# Edits to a minibinder against YjbR

The target is the YjbR protein from Actinomycetes.

Target sequence: MSSPADVPPEILDRLRPIVGQLPETYEEPAWIGVRWRIRARTVAHVYTPDVQRFPVYAQHVIDDAEPIVMTFRVPVEDLLGLTVAGFPYFRAPWGDNVAAAVLGAHTDWTEIVELLTDSYRELAPKFLAARLAPPGPAAGQPHHVSRRTPGVID

Starting binder sequence: MSARELIAIIMRRLEEGNYDLEELEELAARAYDAVEADPALSAEEFAALISLLNDIQDGLDEIEEDDSEETRERVRRKLRRLYREAQ

The two are predicted to dock like this:
Amino acid sequence: MSSPADVPPEILDRLRPIVGQLPETYEEPAWIGVRWRIRARTVAHVYTPDVQRFPVYAQHVIDDAEPIVMTFRVPVEDLLGLTVAGFPYFRAPWGDNVAAAVLGAHTDWTEIVELLTDSYRELAPKFLAARLAPPGPAAGQPHHVSRRTPGVID
Amino acid sequence: MSARELIAIIMRRLEEGNYDLEELEELAARAYDAVEADPALSAEEFAALISLLNDIQDGLDEIEEDDSEETRERVRRKLRRLYREAQ
Repeated sequence: MSSPADVPPEILDRLRPIVGQLPETYEEPAWIGVRWRIRARTVAHVYTPDVQRFPVYAQHVIDDAEPIVMTFRVPVEDLLGLTVAGFPYFRAPWGDNVAAAVLGAHTDWTEIVELLTDSYRELAPKFLAARLAPPGPAAGQPHHVSRRTPGVID
Repeated sequence: MSARELIAIIMRRLEEGNYDLEELEELAARAYDAVEADPALSAEEFAALISLLNDIQDGLDEIEEDDSEETRERVRRKLRRLYREAQ
């Protein structure tokens, strides 16, 4: 069983500005690795997988002596599109709405920002998610990310 | 109390229809803790229990965002199906 100390500091240093700065998230050690939560929901969970206990990871981390995996929420309809190209993304063992990514030197951190922001939007109360920049140009409901309610009463 | 017993209590409360969301959230949190603390669960059992608890929490979130009889009924039917499939 791995502990929070088993997650490389450079991975945590990348993740904290992304997910740790989202409204009202908090970081805590999990049963394995480190997770970030909003309310009682887990936005991201990073760990060194126990390949002996969970052999599904072996398919995705074959040549990595200490692989790092991060799980995060996706809409069920988006899972196939994210995972169809294969590495670094795959379906997490926790269901049809959780994806996993192998993190390492080749990680596209711009893509991780987008994925974790979307995970947060899936899980957070709507009024908190509305503080973020809208996901597209046609989003007519969110407040300014940098302002609380500039002239609109909630 | 085991994760399965806690989930069964949650499901019974959902079927009865007279429940406090905060109470169900606390039962779910205890069930997660029970899964995470049990080294005897197989990988398959662990994953199935976590998946079911995630579905339960998703349902509770739907009710919290729109607490209506229509939403409670839809969530009850969805979770009943998923619970039966997990048996």

All structures and binding effects described here are computed, and only experiments could confirm them.

## Asp61Ser

Asp61, in the binder's third helix, forms a salt bridge with target Arg41. With serine in its place, predicted binding is essentially unchanged, and the starting design remains the parent sequence. Ser61 hydrogen-bonds to the arginine while binder Glu64 takes up a salt bridge with it, which may compensate for the missing charge.

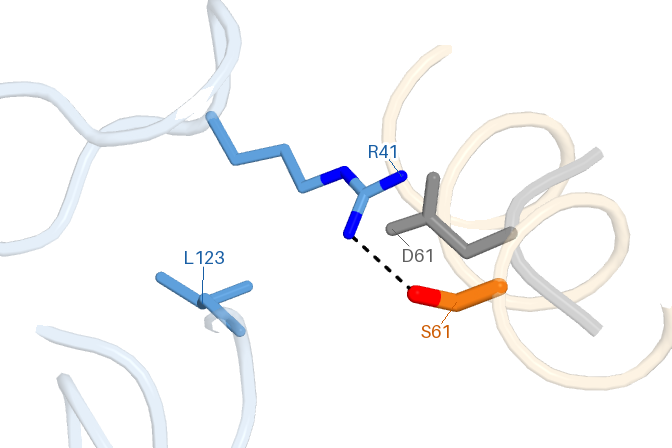
Asp61Ser beside target Arg41 and Leu123, with the old side chain gray, the new one orange and target residues blue. Here and below, any dashes link polar atoms that lie close in one sampled model; the discussion ignores those that don't recur across predictions.

## Glu36Gly, Ala43Ile and Phe46Leu

Glu36, in the second helix, lies against target Trp31 and pairs with Arg35. In the third helix, Ala43 touches target Phe54, and Phe46 contacts Trp31, Phe54 and Trp94. The variant is far less likely to bind, by the model, which finds no reliable placement for it. Removing one side chain and reshaping two others probably spoils the fit against these aromatic rings.

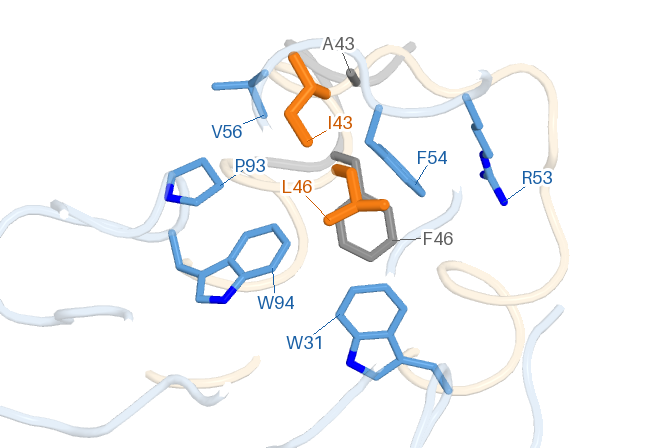
Phe46Leu and Ala43Ile near target Trp31, Phe54 and Trp94.

## Glu25Ala, Glu36Gln and Ile50Val

Glu25, in the second helix, has no lasting target contact. Glu36 meets target Trp31 and Arg35, and Ile50, in the third helix, rests on Trp94. Computed binding goes down sharply. Gln36 and Val50 still touch their tryptophans, but the salt bridge disappears, as does binder Ser51's hydrogen bond to the Trp94 backbone. Lost charge and reduced bulk could both contribute.

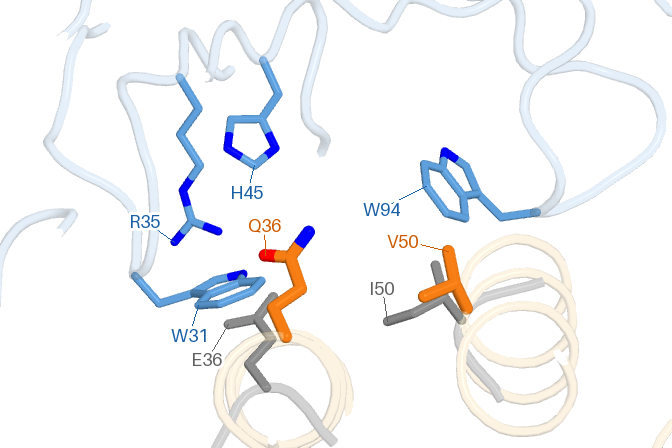
Glu36Gln and Ile50Val with target Trp31, Arg35 and Trp94.

## Glu25Asp, Glu36His and Asn54Leu

The same two glutamates change, along with third-helix Asn54, which grazes target Arg41, Arg73, Trp94 and Val98. The modelled interface improves, and this variant becomes the parent sequence.

Asp25 forms a salt bridge with target Arg41. His36 keeps the Trp31 contact but gives up Arg35, which now pairs with binder Asp33, as does target Arg37. Leu54 makes only light contact. Better pairing with the arginines plausibly outweighs some lost contacts, although no edit can be credited individually.

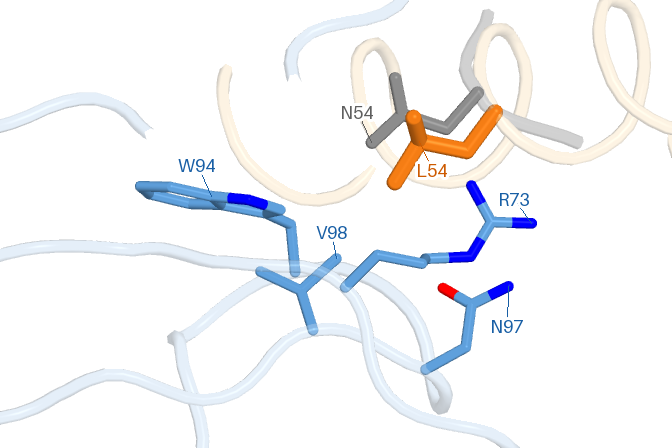
Asn54Leu among target Arg73, Trp94, Asn97 and Val98.

## Asp33Lys, Phe46Glu and Asp61Ser

Second-helix Asp33 pairs with target Arg35 and Arg37, Phe46 lies against Phe54 and Trp94, and Asp61 pairs with Arg41. The predicted effect is strongly negative, and the binding arrangement becomes uncertain. A lysine facing two arginines suggests charge repulsion, though the other edits may contribute.

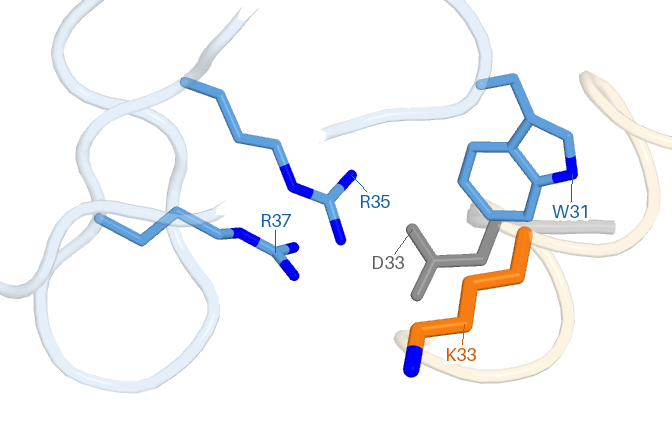
Asp33Lys, laid onto the parent sequence's pose, near target Trp31, Arg35 and Arg37.

## Asp61Ser

Serine alone now replaces Asp61, the salt-bridge partner of target Arg41, in the parent sequence carrying Asp25, His36 and Leu54. This variant is a poorer predicted binder. Ser61 hardly reaches the arginine, and Glu64 forms no replacement bridge, which may explain why the edit costs more here than in the starting design.

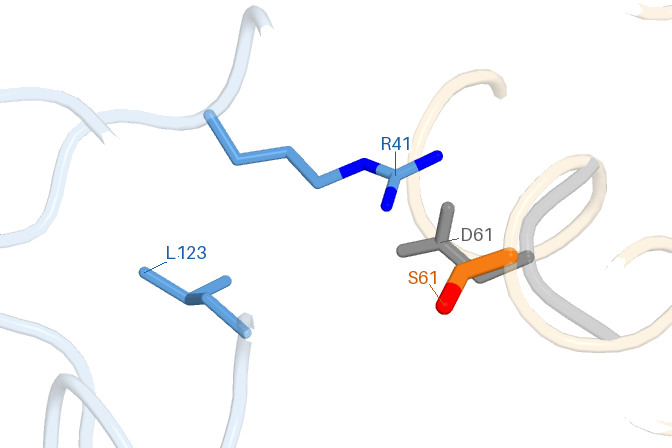
Asp61Ser next to target Arg41 and Leu123.

## Tyr32Gln

Tyr32, in the second helix, brushes target Arg35, Arg37 and Thr42. The modelled interface deteriorates with glutamine here. Gln32 makes no persistent contact, and neighbouring Asp33 loses its bridge to target Arg37, suggesting that the ring helps to hold that pair in place.

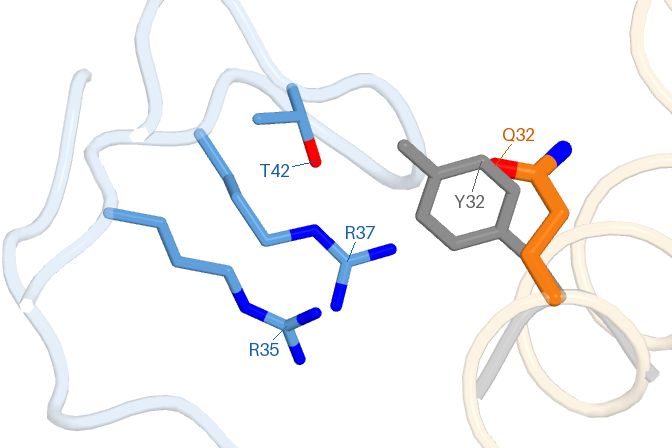
Tyr32Gln near target Arg35, Arg37 and Thr42.

## Ser2Thr, Tyr32Gln and Asp61Ser

The two preceding edits, which remove light contacts with target Arg35, Arg37 and Thr42 and a bridge to Arg41, are combined with an edit at Ser2, a loop residue without steady target contact. Computed binding goes up, and all three edits are carried forward.

Ser61 hydrogen-bonds to target Arg41, binder Asp25 packs against that arginine, and binder Ala29 meets target Ala40. Neither Thr2 nor Gln32 engages the target. The second helix may sit more snugly, but the contacts do not explain why two separately unfavourable edits help in this combination.

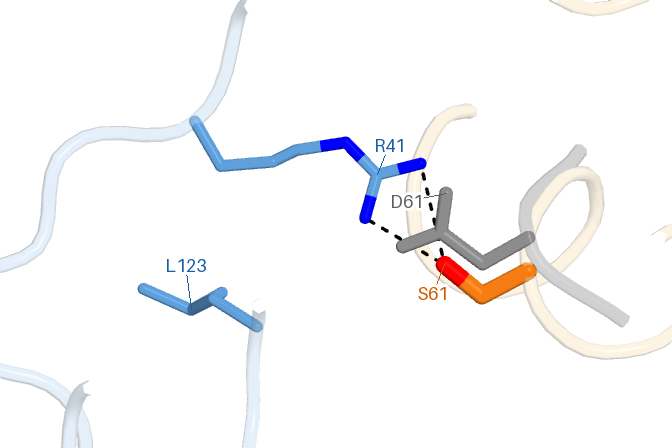
Asp61Ser with target Arg41 and Leu123.

## Phe46Glu

Phe46 sits against target Phe54 and Trp94. With glutamate there, the design is more likely to bind, by the model, and becomes the parent sequence.

Glu46 keeps both aromatic contacts and adds a salt bridge with target Arg53. Binder Ser42 and Ala43 also engage that arginine, and His36 reaches Trp94, although binder Ala47 and Ser51 lose contacts. Glutamate probably suits this site because its methylene groups can lie against the rings while its carboxylate reaches the positive charge. Its earlier appearance beside Asp33Lys shows how a useful edit can be hidden in a group.

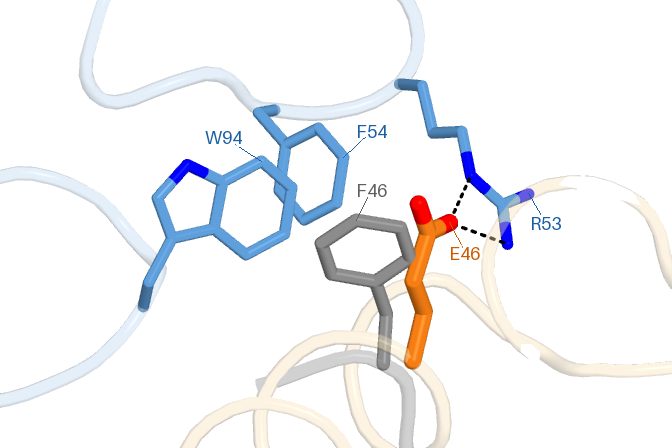
Phe46Glu beside target Arg53, Phe54 and Trp94.

## Asp33Glu, Glu46Phe and Ser61Asp

Asp33 pairs with target Arg35, Glu46 pairs with Arg53 while touching Phe54 and Trp94, and Ser61 hydrogen-bonds to Arg41. The result is a much poorer predicted binder. Asp61 regains its salt bridge, but Glu33 makes no stable contact and Phe46 offers only packing. Losing the bridges to target Arg35 and Arg53 likely outweighs the gain.

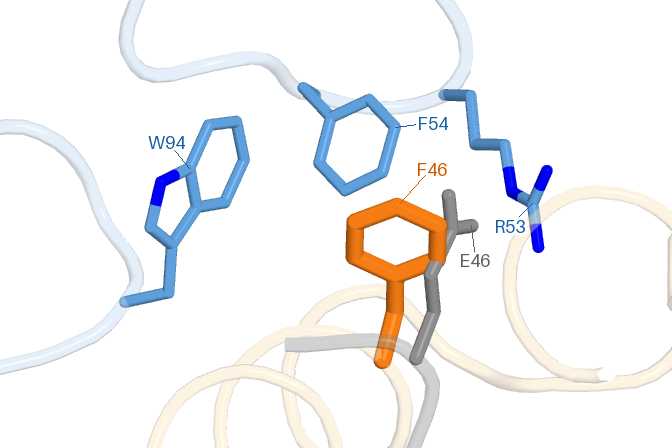
Glu46Phe with target Arg53, Phe54 and Trp94.

## Glu46Phe, Ile50Met and Leu54Asn

Glu46, the partner of target Arg53, changes together with Ile50, which rests on Trp94, and Leu54, which skims Arg73, Trp94, Asn97 and Val98. The predicted effect is negative. Met50 retains its tryptophan contact and Asn54 hydrogen-bonds to target Arg73 and Asn97, but these apparently cannot offset the loss of the Arg53 contacts made by binder positions 42, 43 and 46.

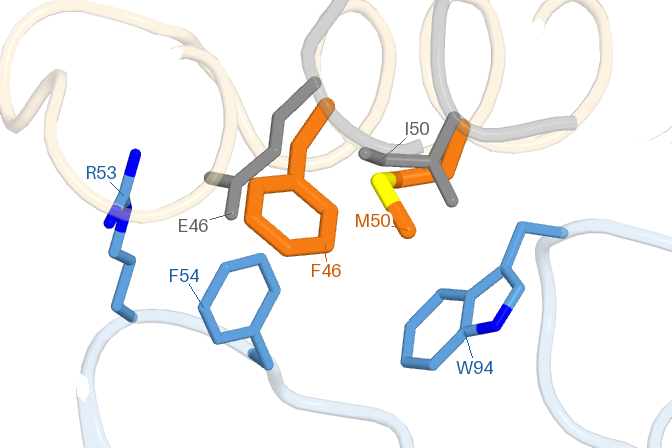
Glu46Phe and Ile50Met near target Arg53, Phe54 and Trp94.

## Ser42Tyr

Ser42, in the loop before the third helix, makes a backbone hydrogen bond with target Arg53. Computed binding goes down steeply, and the model cannot settle on a complex. Tyrosine could in principle make the same backbone bond, so its bulk may crowd the site or distort the loop.

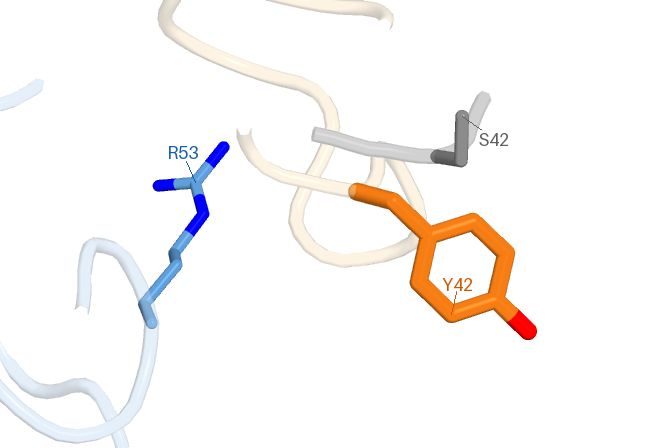
Ser42Tyr beside target Arg53.

## Ala47Arg

Ala47, in the third helix, lightly touches target Phe54, Pro93 and Trp94. The predicted effect is about neutral, and the parent sequence stays. Arg47 lies against the proline without forming a salt bridge, suggesting that there is room here but little to gain from the charge.

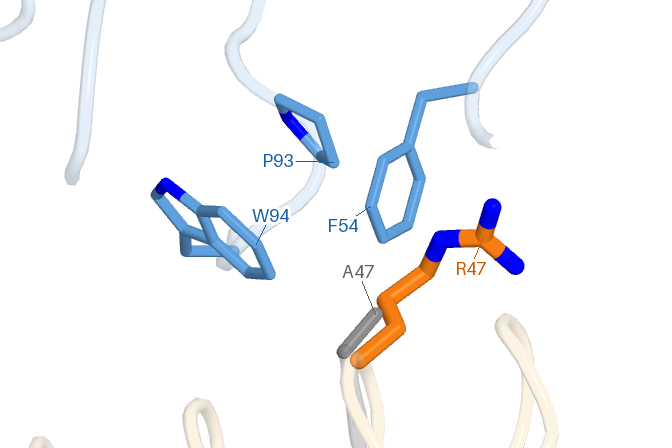
Ala47Arg near target Phe54, Pro93 and Trp94.

## Asp25Glu, His36Glu and Glu46Phe

These edits restore three starting residues. Asp25 pairs with target Arg41, His36 touches Trp31 and Trp94, and Glu46 pairs with Arg53. The modelled interface deteriorates greatly. Glu25 keeps its bridge and Glu36 gains one to target Arg35, but position 36 loses Trp94, and positions 42, 43 and 46 again release Arg53. A salt bridge elsewhere seems a poor substitute for these contacts.

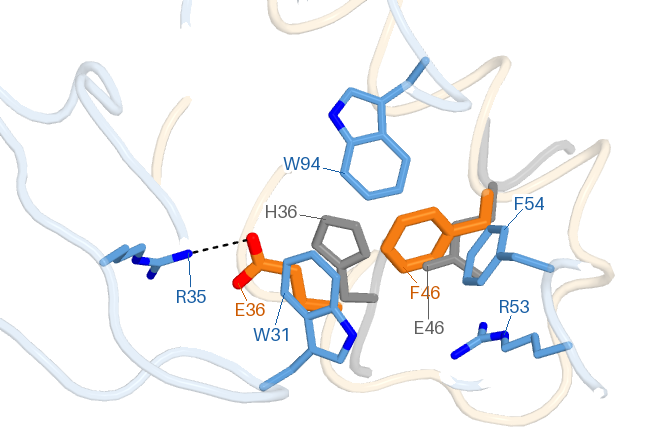
Glu46Phe and His36Glu with target Trp31, Arg35, Arg53, Phe54 and Trp94.

## Asp25Glu, His36Asn and Ile50Met

Asp25 bridges to target Arg41, His36 spans Trp31 and Trp94, and Ile50 also contacts Trp94. This variant is much less likely to bind, by the model, and has no dependable docked structure. Glu25 and Met50 each kept their contacts in earlier variants, so suspicion falls tentatively on the loss of the histidine ring.

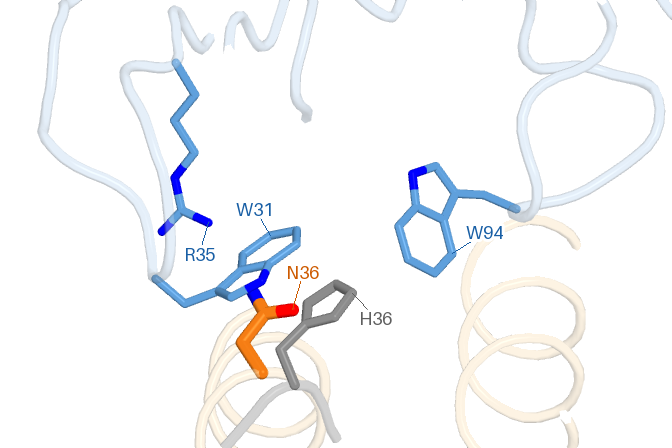
His36Asn, superimposed on the parent sequence's pose, near target Trp31, Arg35 and Trp94.

## His36Lys, Ile50Leu and Glu65Leu

His36 and Ile50 contact the target's tryptophans, while third-helix Glu65 packs against target Lys126 and pairs with its charge. The predicted effect is severely negative, with no clear binding position. Lys36 would bring positive charge near target Arg35, Leu50 alters the shape presented to Trp94, and Leu65 cannot form a salt bridge. Any of these might be responsible.

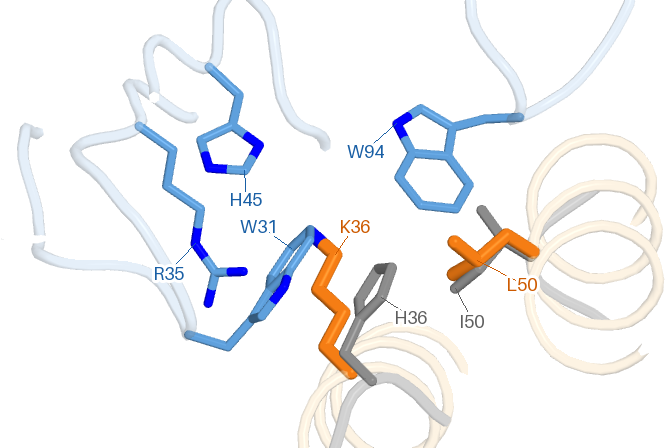
His36Lys and Ile50Leu, placed on the parent sequence's pose, near target Trp31, Arg35 and Trp94.

## Asp25Gln, Ala43Ser and Glu46Tyr

Asp25 and Glu46 pair with target Arg41 and Arg53, respectively, and Ala43 nestles against Arg53 and Phe54. The variant is a far poorer predicted binder, and it shifts on the target. Gln25 touches target Ala40, Ser43 makes only glancing contacts, and Tyr46 keeps the aromatic packing. Both original salt bridges vanish, a likely cause even though binder Asp58 gains one to target Arg41.

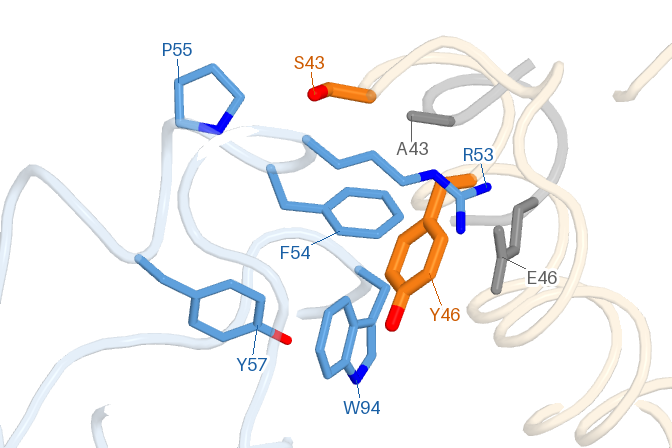
Glu46Tyr and Ala43Ser near target Arg53, Phe54 and Trp94.

## The resulting design and what the target favours

The best design carries Ser2Thr, Glu25Asp, Tyr32Gln, Glu36His, Phe46Glu, Asn54Leu and Asp61Ser. It is a far better predicted binder than the starting design, and its interface is modelled with confidence.

Final binder sequence: MTARELIAIIMRRLEEGNYDLEELDELAARAQDAVHADPALSAEEEAALISLLLDIQDGLSEIEEDDSEETRERVRRKLRRLYREAQ

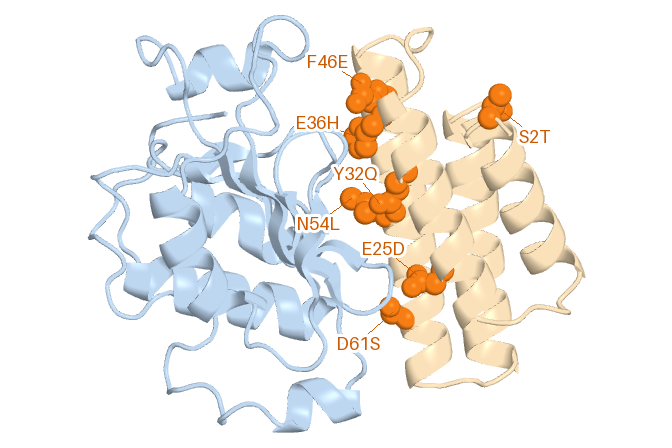
The final complex, with the target pale blue, the binder pale orange and side chains that differ from the start as orange spheres.

The predictions favour acidic side chains facing the target's basic residues. Binder Asp25 pairs with target Arg41, Asp33 with Arg35, Glu46 with Arg53, Asp58 with Arg73 and Glu65 with Lys126. Glutamate at position 46 has the clearest support, since it improves computed binding as a single edit. At position 61, a hydrogen-bonding serine can serve, depending on the surrounding sequence.

The target's aromatic residues appear to want close packing, from histidine at binder position 36 against Trp31 and Trp94, isoleucine at 50 against Trp94, and alanine at 43 against Phe54. These preferences are less certain, because they rest on grouped edits. A small residue is favoured at 42, where the binder's loop hydrogen-bonds to target Arg53, whereas position 47 tolerates arginine.

The predictions argue against a bulky ring at 42 and against exchanging Glu46 for an aromatic residue. More tentatively, they discourage lysine at 33 or 36, near target Arg35, and removal of the acids at 25 and 65.